How does a small helical protein grip a surface that is greasy in the middle and charged around the rim? The target here, a CID domain-containing protein from Caenorhabditis japonica, poses that problem. Its helices present a hydrophobic strip that includes L18, V21, M22, V25, L37 and F41, bordered by K14, R15, D24, K28 and K32. A binder has to cover the strip while getting along with the charges beside it.

Every structure and outcome below comes from computational prediction, and none has been tested in the lab.

The target sequence: MLLKSAISAGTDEKRVALFYVMNDVVQKAKMKHADMLIPAFQPAVLTAVGIGRKQDKVKLVMKRCIQIFKSRNVFSPASITAMENLLGAF

The starting binder, an 88-residue minibinder: SEEEVKKAVKEFLVELQNKLNKIIKESLEKGESAEEVIEKMKKAAKKETKEFLEKHKDEEIDKKEVEEWVGLVLKFNTAILELLIESQ

Structure prediction before any mutation:
């Protein structure tokens, strides 16, 4: 039996899991007061939003993560606005 | 001082993140495989961490904490790489 782990899990589920990994690292960086590192993650998070906004299930997960980023001041307001605009534009 | 060491670690992690992001972009532009890019990232992280720890060997740096952070940065960039490949 030939299995590709990404295919067996489904593309939507794999992308959701990958967003949770990114969110976990970002949250741990915030919890450990690595505030200088958070802005360095921002371009990659925007890339992830641009990819994930195309699938409804992934889009819902990202909306939740961005709301948490906003409520916990994980990213700057400008970064949050960029993420929300990119997600909403699709 | 302890505050200077914490700042140095954070600056190192920022530089590492920027380097790994650059490796992803440049390696995908060259058409390298996911496995090749992952190995490049791991090698770069290992080299940069070794150099950082050696540079600061006379300071009270928590090596285990630095390596945990490097592992997190690698995990983050591996997830980004996999998303990019999935979008192909």
């Amino acid at each position: 039996m030939l299995l590709k782990s990404a295919i067996s899990a489904g593309t939507d589920e794999k992308r959701v899991a990958l967003f949770y990994v990114m969110n976990d690292v970002v949250q741990k960086a915030k919890m450990k007061h690595a505030d200088m590192l958070i802005p360095a993650f921002q371009p990659a998070v925007l890339t992830a939003v641009g990819i994930g906004r195309k699938q409804d299930k992934v889009k819902l997960v990202m909306k939740r993560c961005i709301q948490i980023f906003k409520s916990r001041n994980v990213f700057s307001p400008a970064s949050i606005t960029a993420m929300e605009n990119l997600l909403g534009a699709f | 001082s302890e505050e200077e060491v914490k700042k140095a670690v954070k600056e190192f992690l920022v530089e590492l993140q920027n380097k790994l992001n650059k490796i992803i972009k440049e390696s995908l532009e060259k058409g390298e495989s996911a496995e090749e890019v992952i190995e490049k990232m791991k090698k770069a992280a290992k080299k940069e961490t070794k150099e950082f720890l050696e540079k600061h060997k006379d300071e009270e740096i928590d090596k285990k904490e630095v390596e945990e952070w490097v592992g997190l940065v690698l995990k983050f960039n591996t997830a980004i790489l996999e998303l990019l490949i999935e979008s192909q």

The binder lays its third helix along the strip, while its first helix meets the target around M36 and L37. Each trial edits the binder and is compared with the parent, the best design so far.

Trial 1, W69→F, is predicted to be damaging. The tryptophan rests against the target's A29, K32, A34 and L37. The smaller phenylalanine reaches only K32 and A34, which probably leaves this end of the strip less well covered.

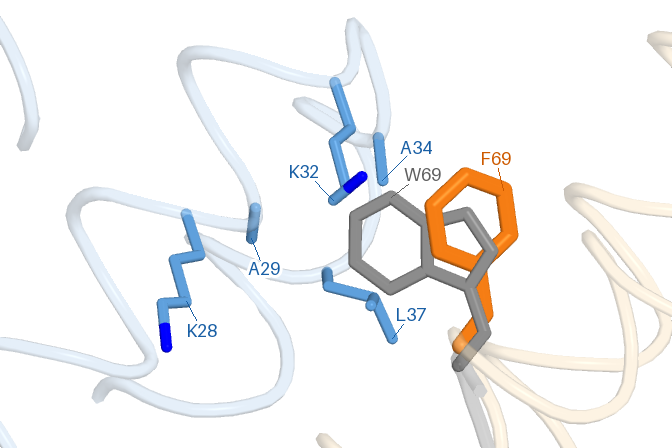
W69→F beside the target's A29, K32, A34 and L37, with the old side chain in gray, the new one in orange and target residues in blue. These views use one predicted model apiece and draw its polar contacts as dashes; the description keeps to bonds found in a majority of the models.

In trial 2, A79→Y gives a predicted loss. Both residues touch just the target's V21, so the ring adds bulk without finding another partner.

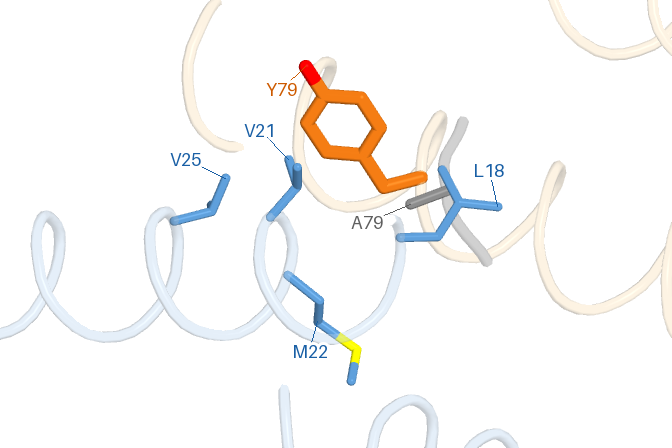
A79→Y near the target's L18, V21, M22 and V25.

Trial 3 combines E68→Y + W69→Y + N77→A, and the predicted loss is large. The model no longer places the binder with confidence. Of the three original residues, only W69 has substantial target contacts, making it a suspect, though the edits cannot be separated.

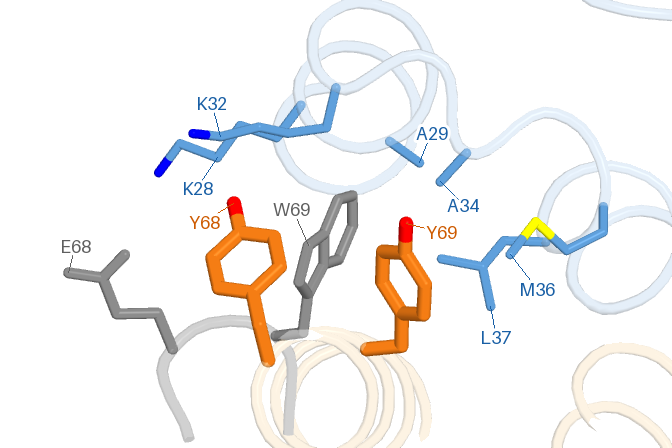
W69→Y and E68→Y with the target's K28, A29, K32, A34 and L37.

V14→D, in trial 4, is predicted to be severely damaging. The valine lies against the target's M36 and L37, and with aspartate there is no reliable binding arrangement. Pressing a charge onto these greasy side chains likely costs it water and offers nothing in return.

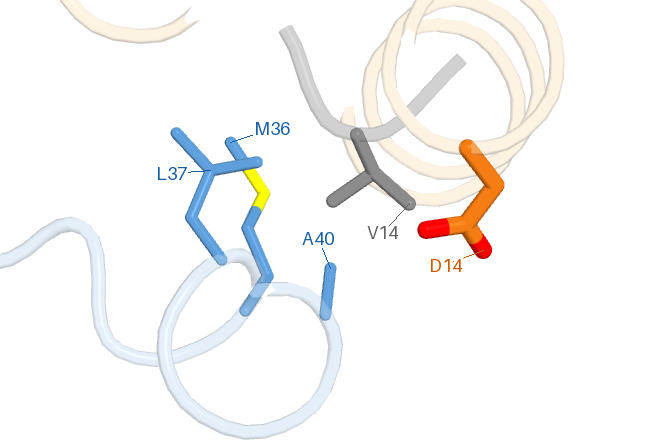
V14→D facing the target's M36, L37 and A40.

Trial 5 makes K10→H, for a predicted gain. The lysine hydrogen-bonds to the backbone of the target's H33 and leans on M36, whereas histidine sits against A34. The contacts do not explain why this trade helps. The H10 design becomes the parent.

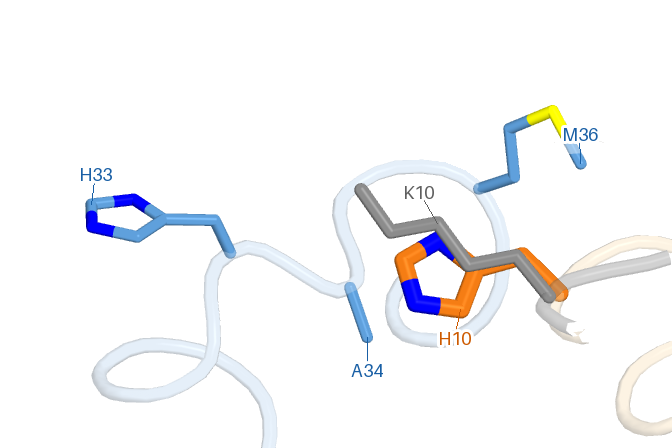
K10→H by the target's H33, A34 and M36.

With K75→E + A79→E, trial 6 brings a large predicted loss. Both original residues touch the target's V21, and K75 also lies near the like-charged K28. Reversing that charge might seem helpful, but the modelled complex becomes uncertain. Two carboxylates beside hydrophobic V21, with the target's acidic D24 nearby, may be too costly.

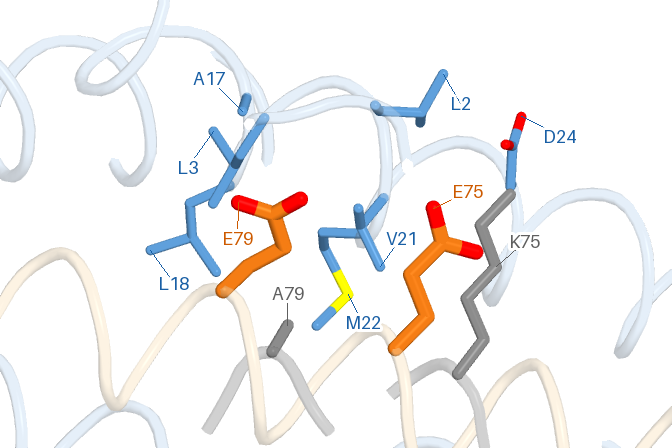
A79→E and K75→E near the target's L18, V21, M22 and D24.

Trial 7, E82→K + L83→E + S87→N, is predicted to be very damaging. L83 originally nestles among the target's R15, L18 and A48. Its replacement forms a salt bridge with R15, and N87 hydrogen-bonds to the same arginine, but the binder shifts. Position 82 leaves the target's L18, and the binder's A79 and I80 lose the target's V21 and M22. The new polar bonds apparently cannot pay for the lost packing.

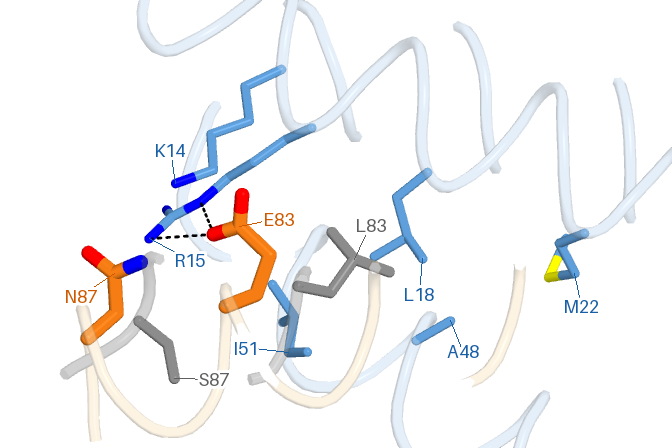
L83→E and S87→N among the target's K14, R15, L18, A48 and I51.

In trial 8, E68→P + F76→H + L84→E is predicted to be damaging. F76 sits at the heart of the site, against the target's M22, V25, F41, A44 and V45. Histidine gains a hydrogen bond to the M22 backbone but lets go of A44 and V45. E84 keeps the target's T47 and loses I51, while proline may strain the binder's helix. Any of these could contribute.

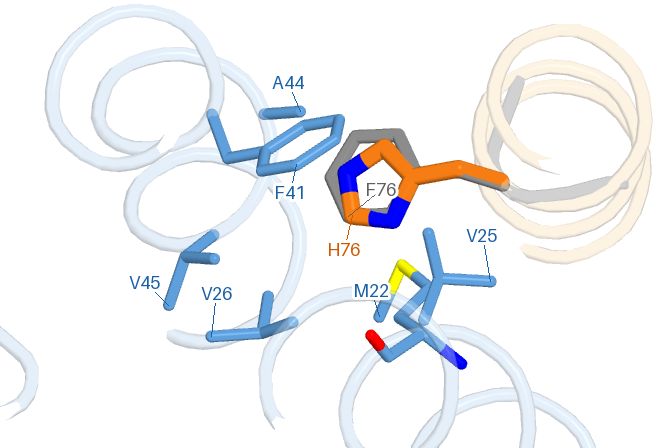
F76→H surrounded by the target's M22, V25, F41, A44 and V45.

Trial 9 tries H10→A + L83→E + S87→N, with a large predicted loss. The binder has no dependable position on the target. Alanine removes the ring that touches the target's A34, but the other two edits also appear in trial 7, so suspicion falls on that pair, especially the charge in place of leucine.

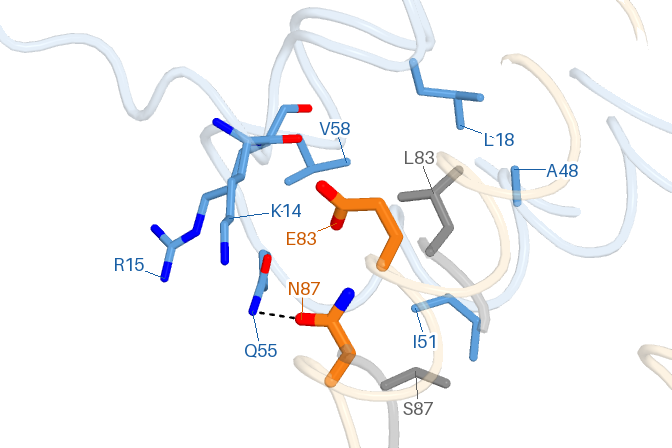
L83→E and S87→N with the target's R15, L18, A48 and I51.

Trial 10, H10→K + W69→F + I80→F, is predicted to be advantageous. The restored lysine returns to the target's M36, and F69 again touches only K32 and A34. F80 keeps isoleucine's contacts with the target's M22 and A44 and extends to T47. Elsewhere, the binder's E68 gains a salt bridge to the target's K32, and V73 reaches L37 as V14 leaves it.

This design differs from that of trial 1 only at position 80, so I80→F is what turns that loss into a gain, plausibly by covering more of the strip. All three edits pass into the new parent.

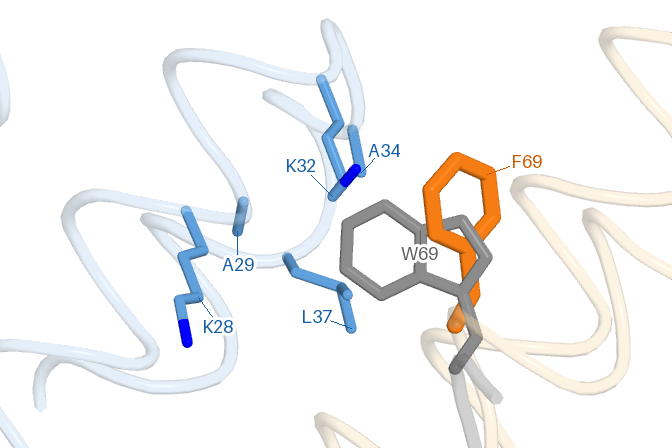
W69→F next to the target's K28, A29, K32, A34 and L37.

S27→G + E59→D + E82→L, in trial 11, is predicted to be tolerated, with no clear change. Binder positions 27 and 59 make no lasting contact with the target, and leucine at 82 touches the target's L18 just as glutamate does. The parent stays.

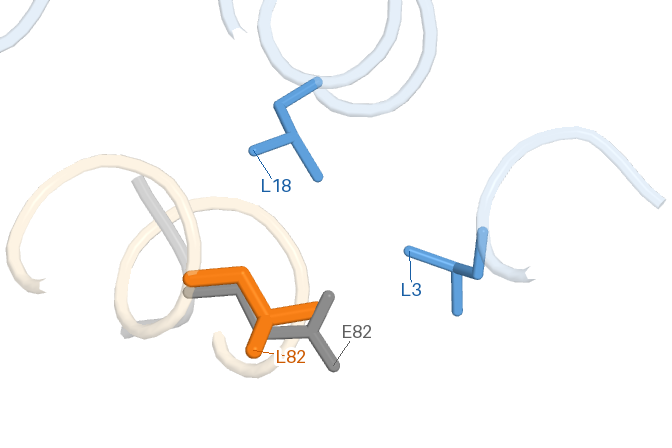
E82→L alongside the target's L3 and L18.

For trial 12, F69→Y + A79→R, the predicted loss is large. The parent touches the target's K32 and A34 through F69, and V21 through A79, but the variant cannot be placed reliably. Either the added hydroxyl or the long, charged arginine could be responsible.

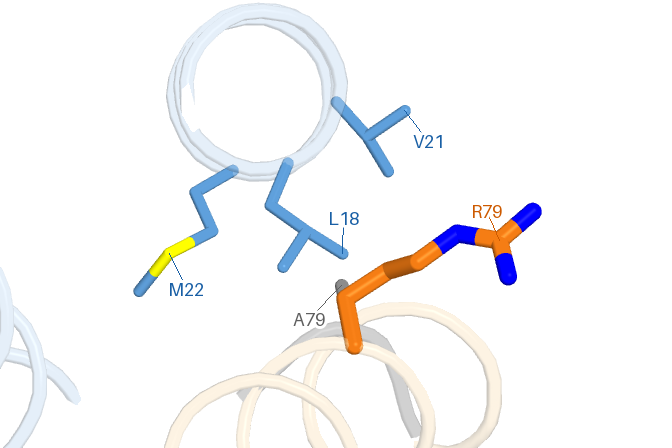
A79→R near the target's L18, V21 and M22.

Trial 13, E86→G, is predicted to be neutral. Glycine gives up the salt bridge to the target's K14 but retains the backbone hydrogen bond to R15. The bridge seems to be worth little, perhaps because water competes for charges at the rim. The parent keeps E86.

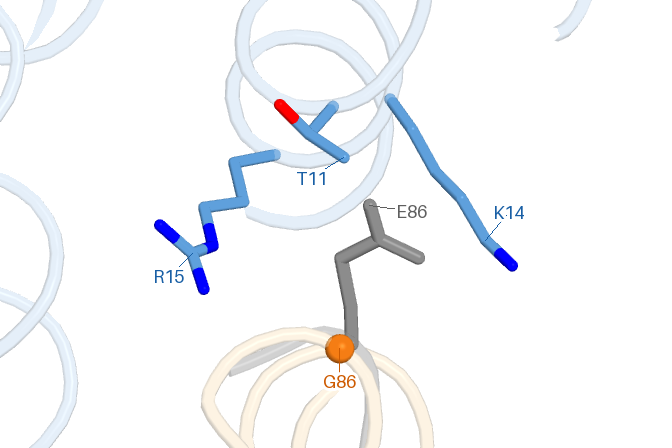
E86→G by the target's T11, K14 and R15.

In trial 14, F76→Y is predicted to be severely damaging. Phenylalanine is enclosed by the target's M22, V25, V26, F41, A44 and V45, and one extra hydroxyl leaves the model unsure where the binder sits. The pocket probably offers neither room nor a polar partner at the tip of the ring.

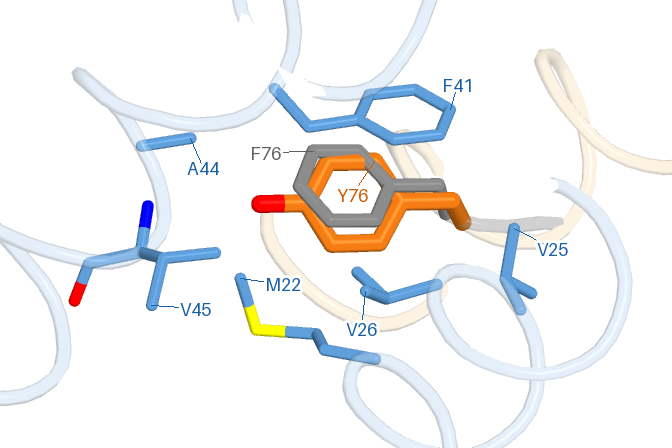
F76→Y, laid onto the parent's pose, among the target's M22, V25, V26, F41, A44 and V45.

Trial 15 pairs K75→L + F80→M and gives a predicted loss. Leucine still touches the target's V21 and V25 but cannot make the parent's salt bridge to D24. Methionine reaches the same target residues as F80, though the binder's F76 slips away from V26. The missing bridge or the more flexible side chain could explain the result.

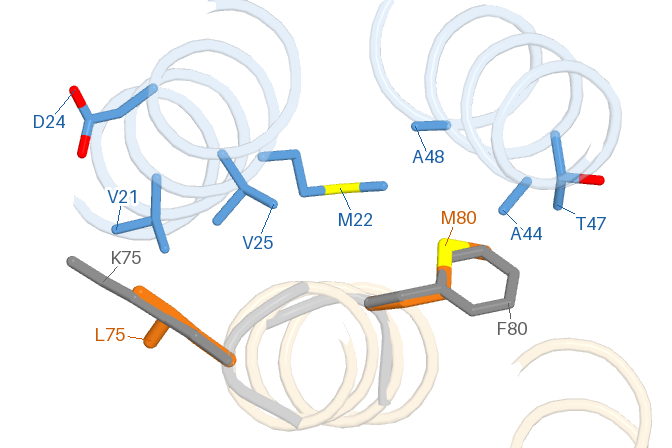
F80→M and K75→L with the target's V21, M22, D24, V25, A44 and T47.

K75→R + F80→W + E86→L, in trial 16, is predicted to be tolerated. Arginine preserves the bridge to the target's D24, and leucine keeps the backbone bond to R15 while losing the bridge to K14. Tryptophan spreads onto the target's A48 and I51, yet the combination brings no net gain, so the parent stays.

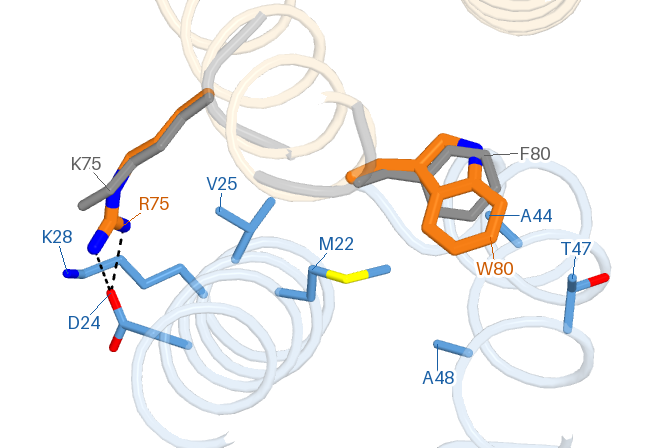
F80→W and K75→R with the target's M22, D24, K28, A44, T47 and A48.

Trial 17, E32→L + V73→I, yields a predicted gain. Binder position 32 lies in a loop with no lasting target contact, and position 73 touches the target's L37 before and after. Isoleucine may fit more snugly, but the contacts do not reveal which edit helps. Both are carried forward.

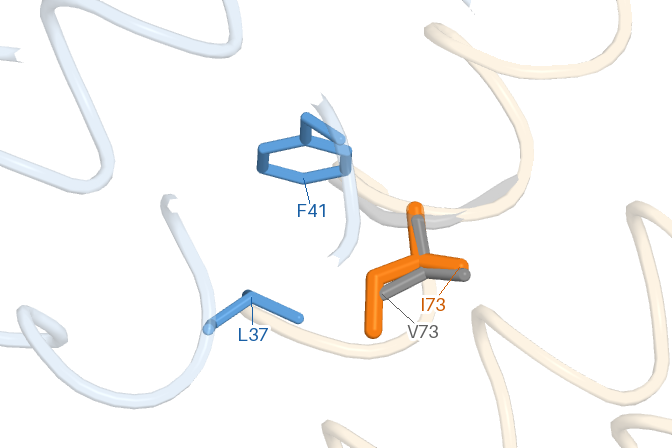
V73→I beside the target's L37 and F41.

In trial 18, F76→W + A79→R + F80→Y is predicted to be damaging. Tryptophan gains the target's L18 and V21, including a hydrogen bond to the L18 backbone, but abandons V25 and V26. R79 moves from the target's V21 to L18, and Y80 trades M22 for A48. The bridge from the binder's E68 to the target's K32 also breaks. Together, the larger side chains seem to disturb the central fit.

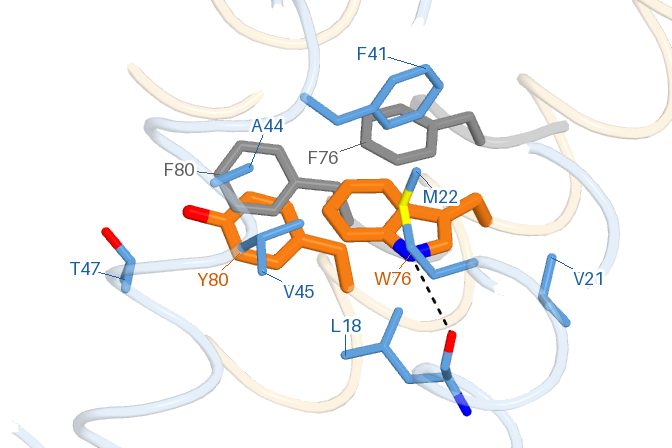
F76→W and F80→Y against the target's L18, V21, M22, F41, A44 and T47.

Trial 19, E68→D + F80→I + E86→L, produces a large predicted loss. The shorter aspartate no longer reaches the target's K32, isoleucine drops T47, and leucine loses the parent's hydrogen bond to T11. The binder's F76 also loses the target's V26. Since L86 is part of a tolerated design in trial 16, the other two edits are likelier causes.

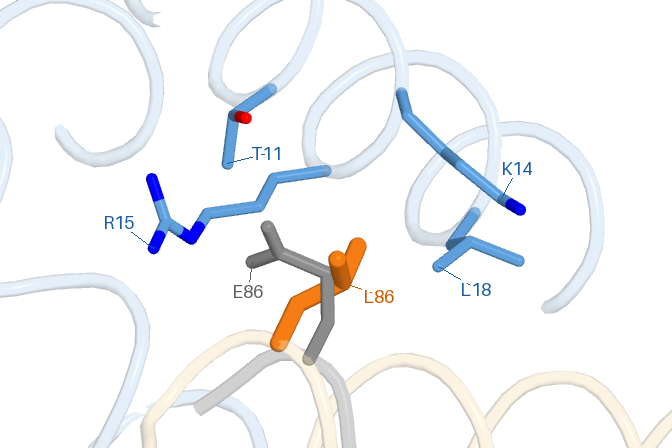
E86→L near the target's T11, K14, R15 and L18.

The best design overall comes from trial 17. It differs from the start by E32→L + W69→F + V73→I + I80→F, and it is predicted to be a large improvement, with a confidently modelled interface.

Its sequence: SEEEVKKAVKEFLVELQNKLNKIIKESLEKGLSAEEVIEKMKKAAKKETKEFLEKHKDEEIDKKEVEEFVGLILKFNTAFLELLIESQ

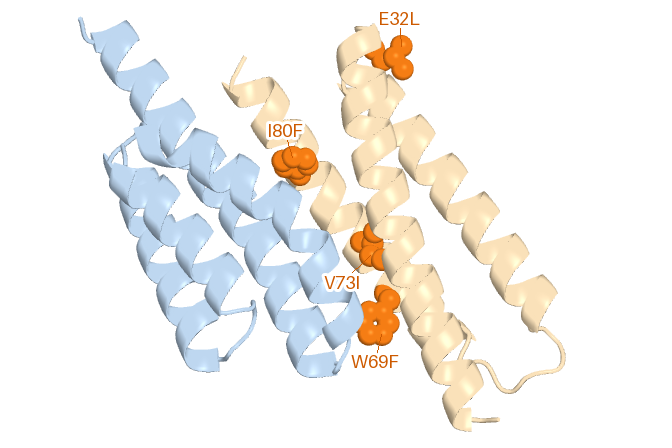
The final complex, with the target in pale blue, the binder in pale orange and the side chains that differ from the start as orange spheres.

For this target, the predictions favor a hydrophobic face on the binder's third helix, centered on phenylalanine at 76 in the pocket around the target's M22, V25 and F41. They favor a large aromatic at 80 over the target's A44 and T47, a small residue at 79 opposite V21, and leucine at 83 between L18 and A48. Nonpolar residues at 14, 69 and 73 cover the region around the target's A34, M36 and L37, although phenylalanine at 69 is a predicted loss on its own.

At the rim, the favored designs keep a positive residue at 75 near the target's D24 and glutamate at 68 for K32, though neither is tested alone. Positions 82 and 86 look more forgiving. The predictions argue against charges at 14 or 83, bulk or charge at 79, a hydroxyl on the ring at 76, and new polar bonds bought at the expense of central packing.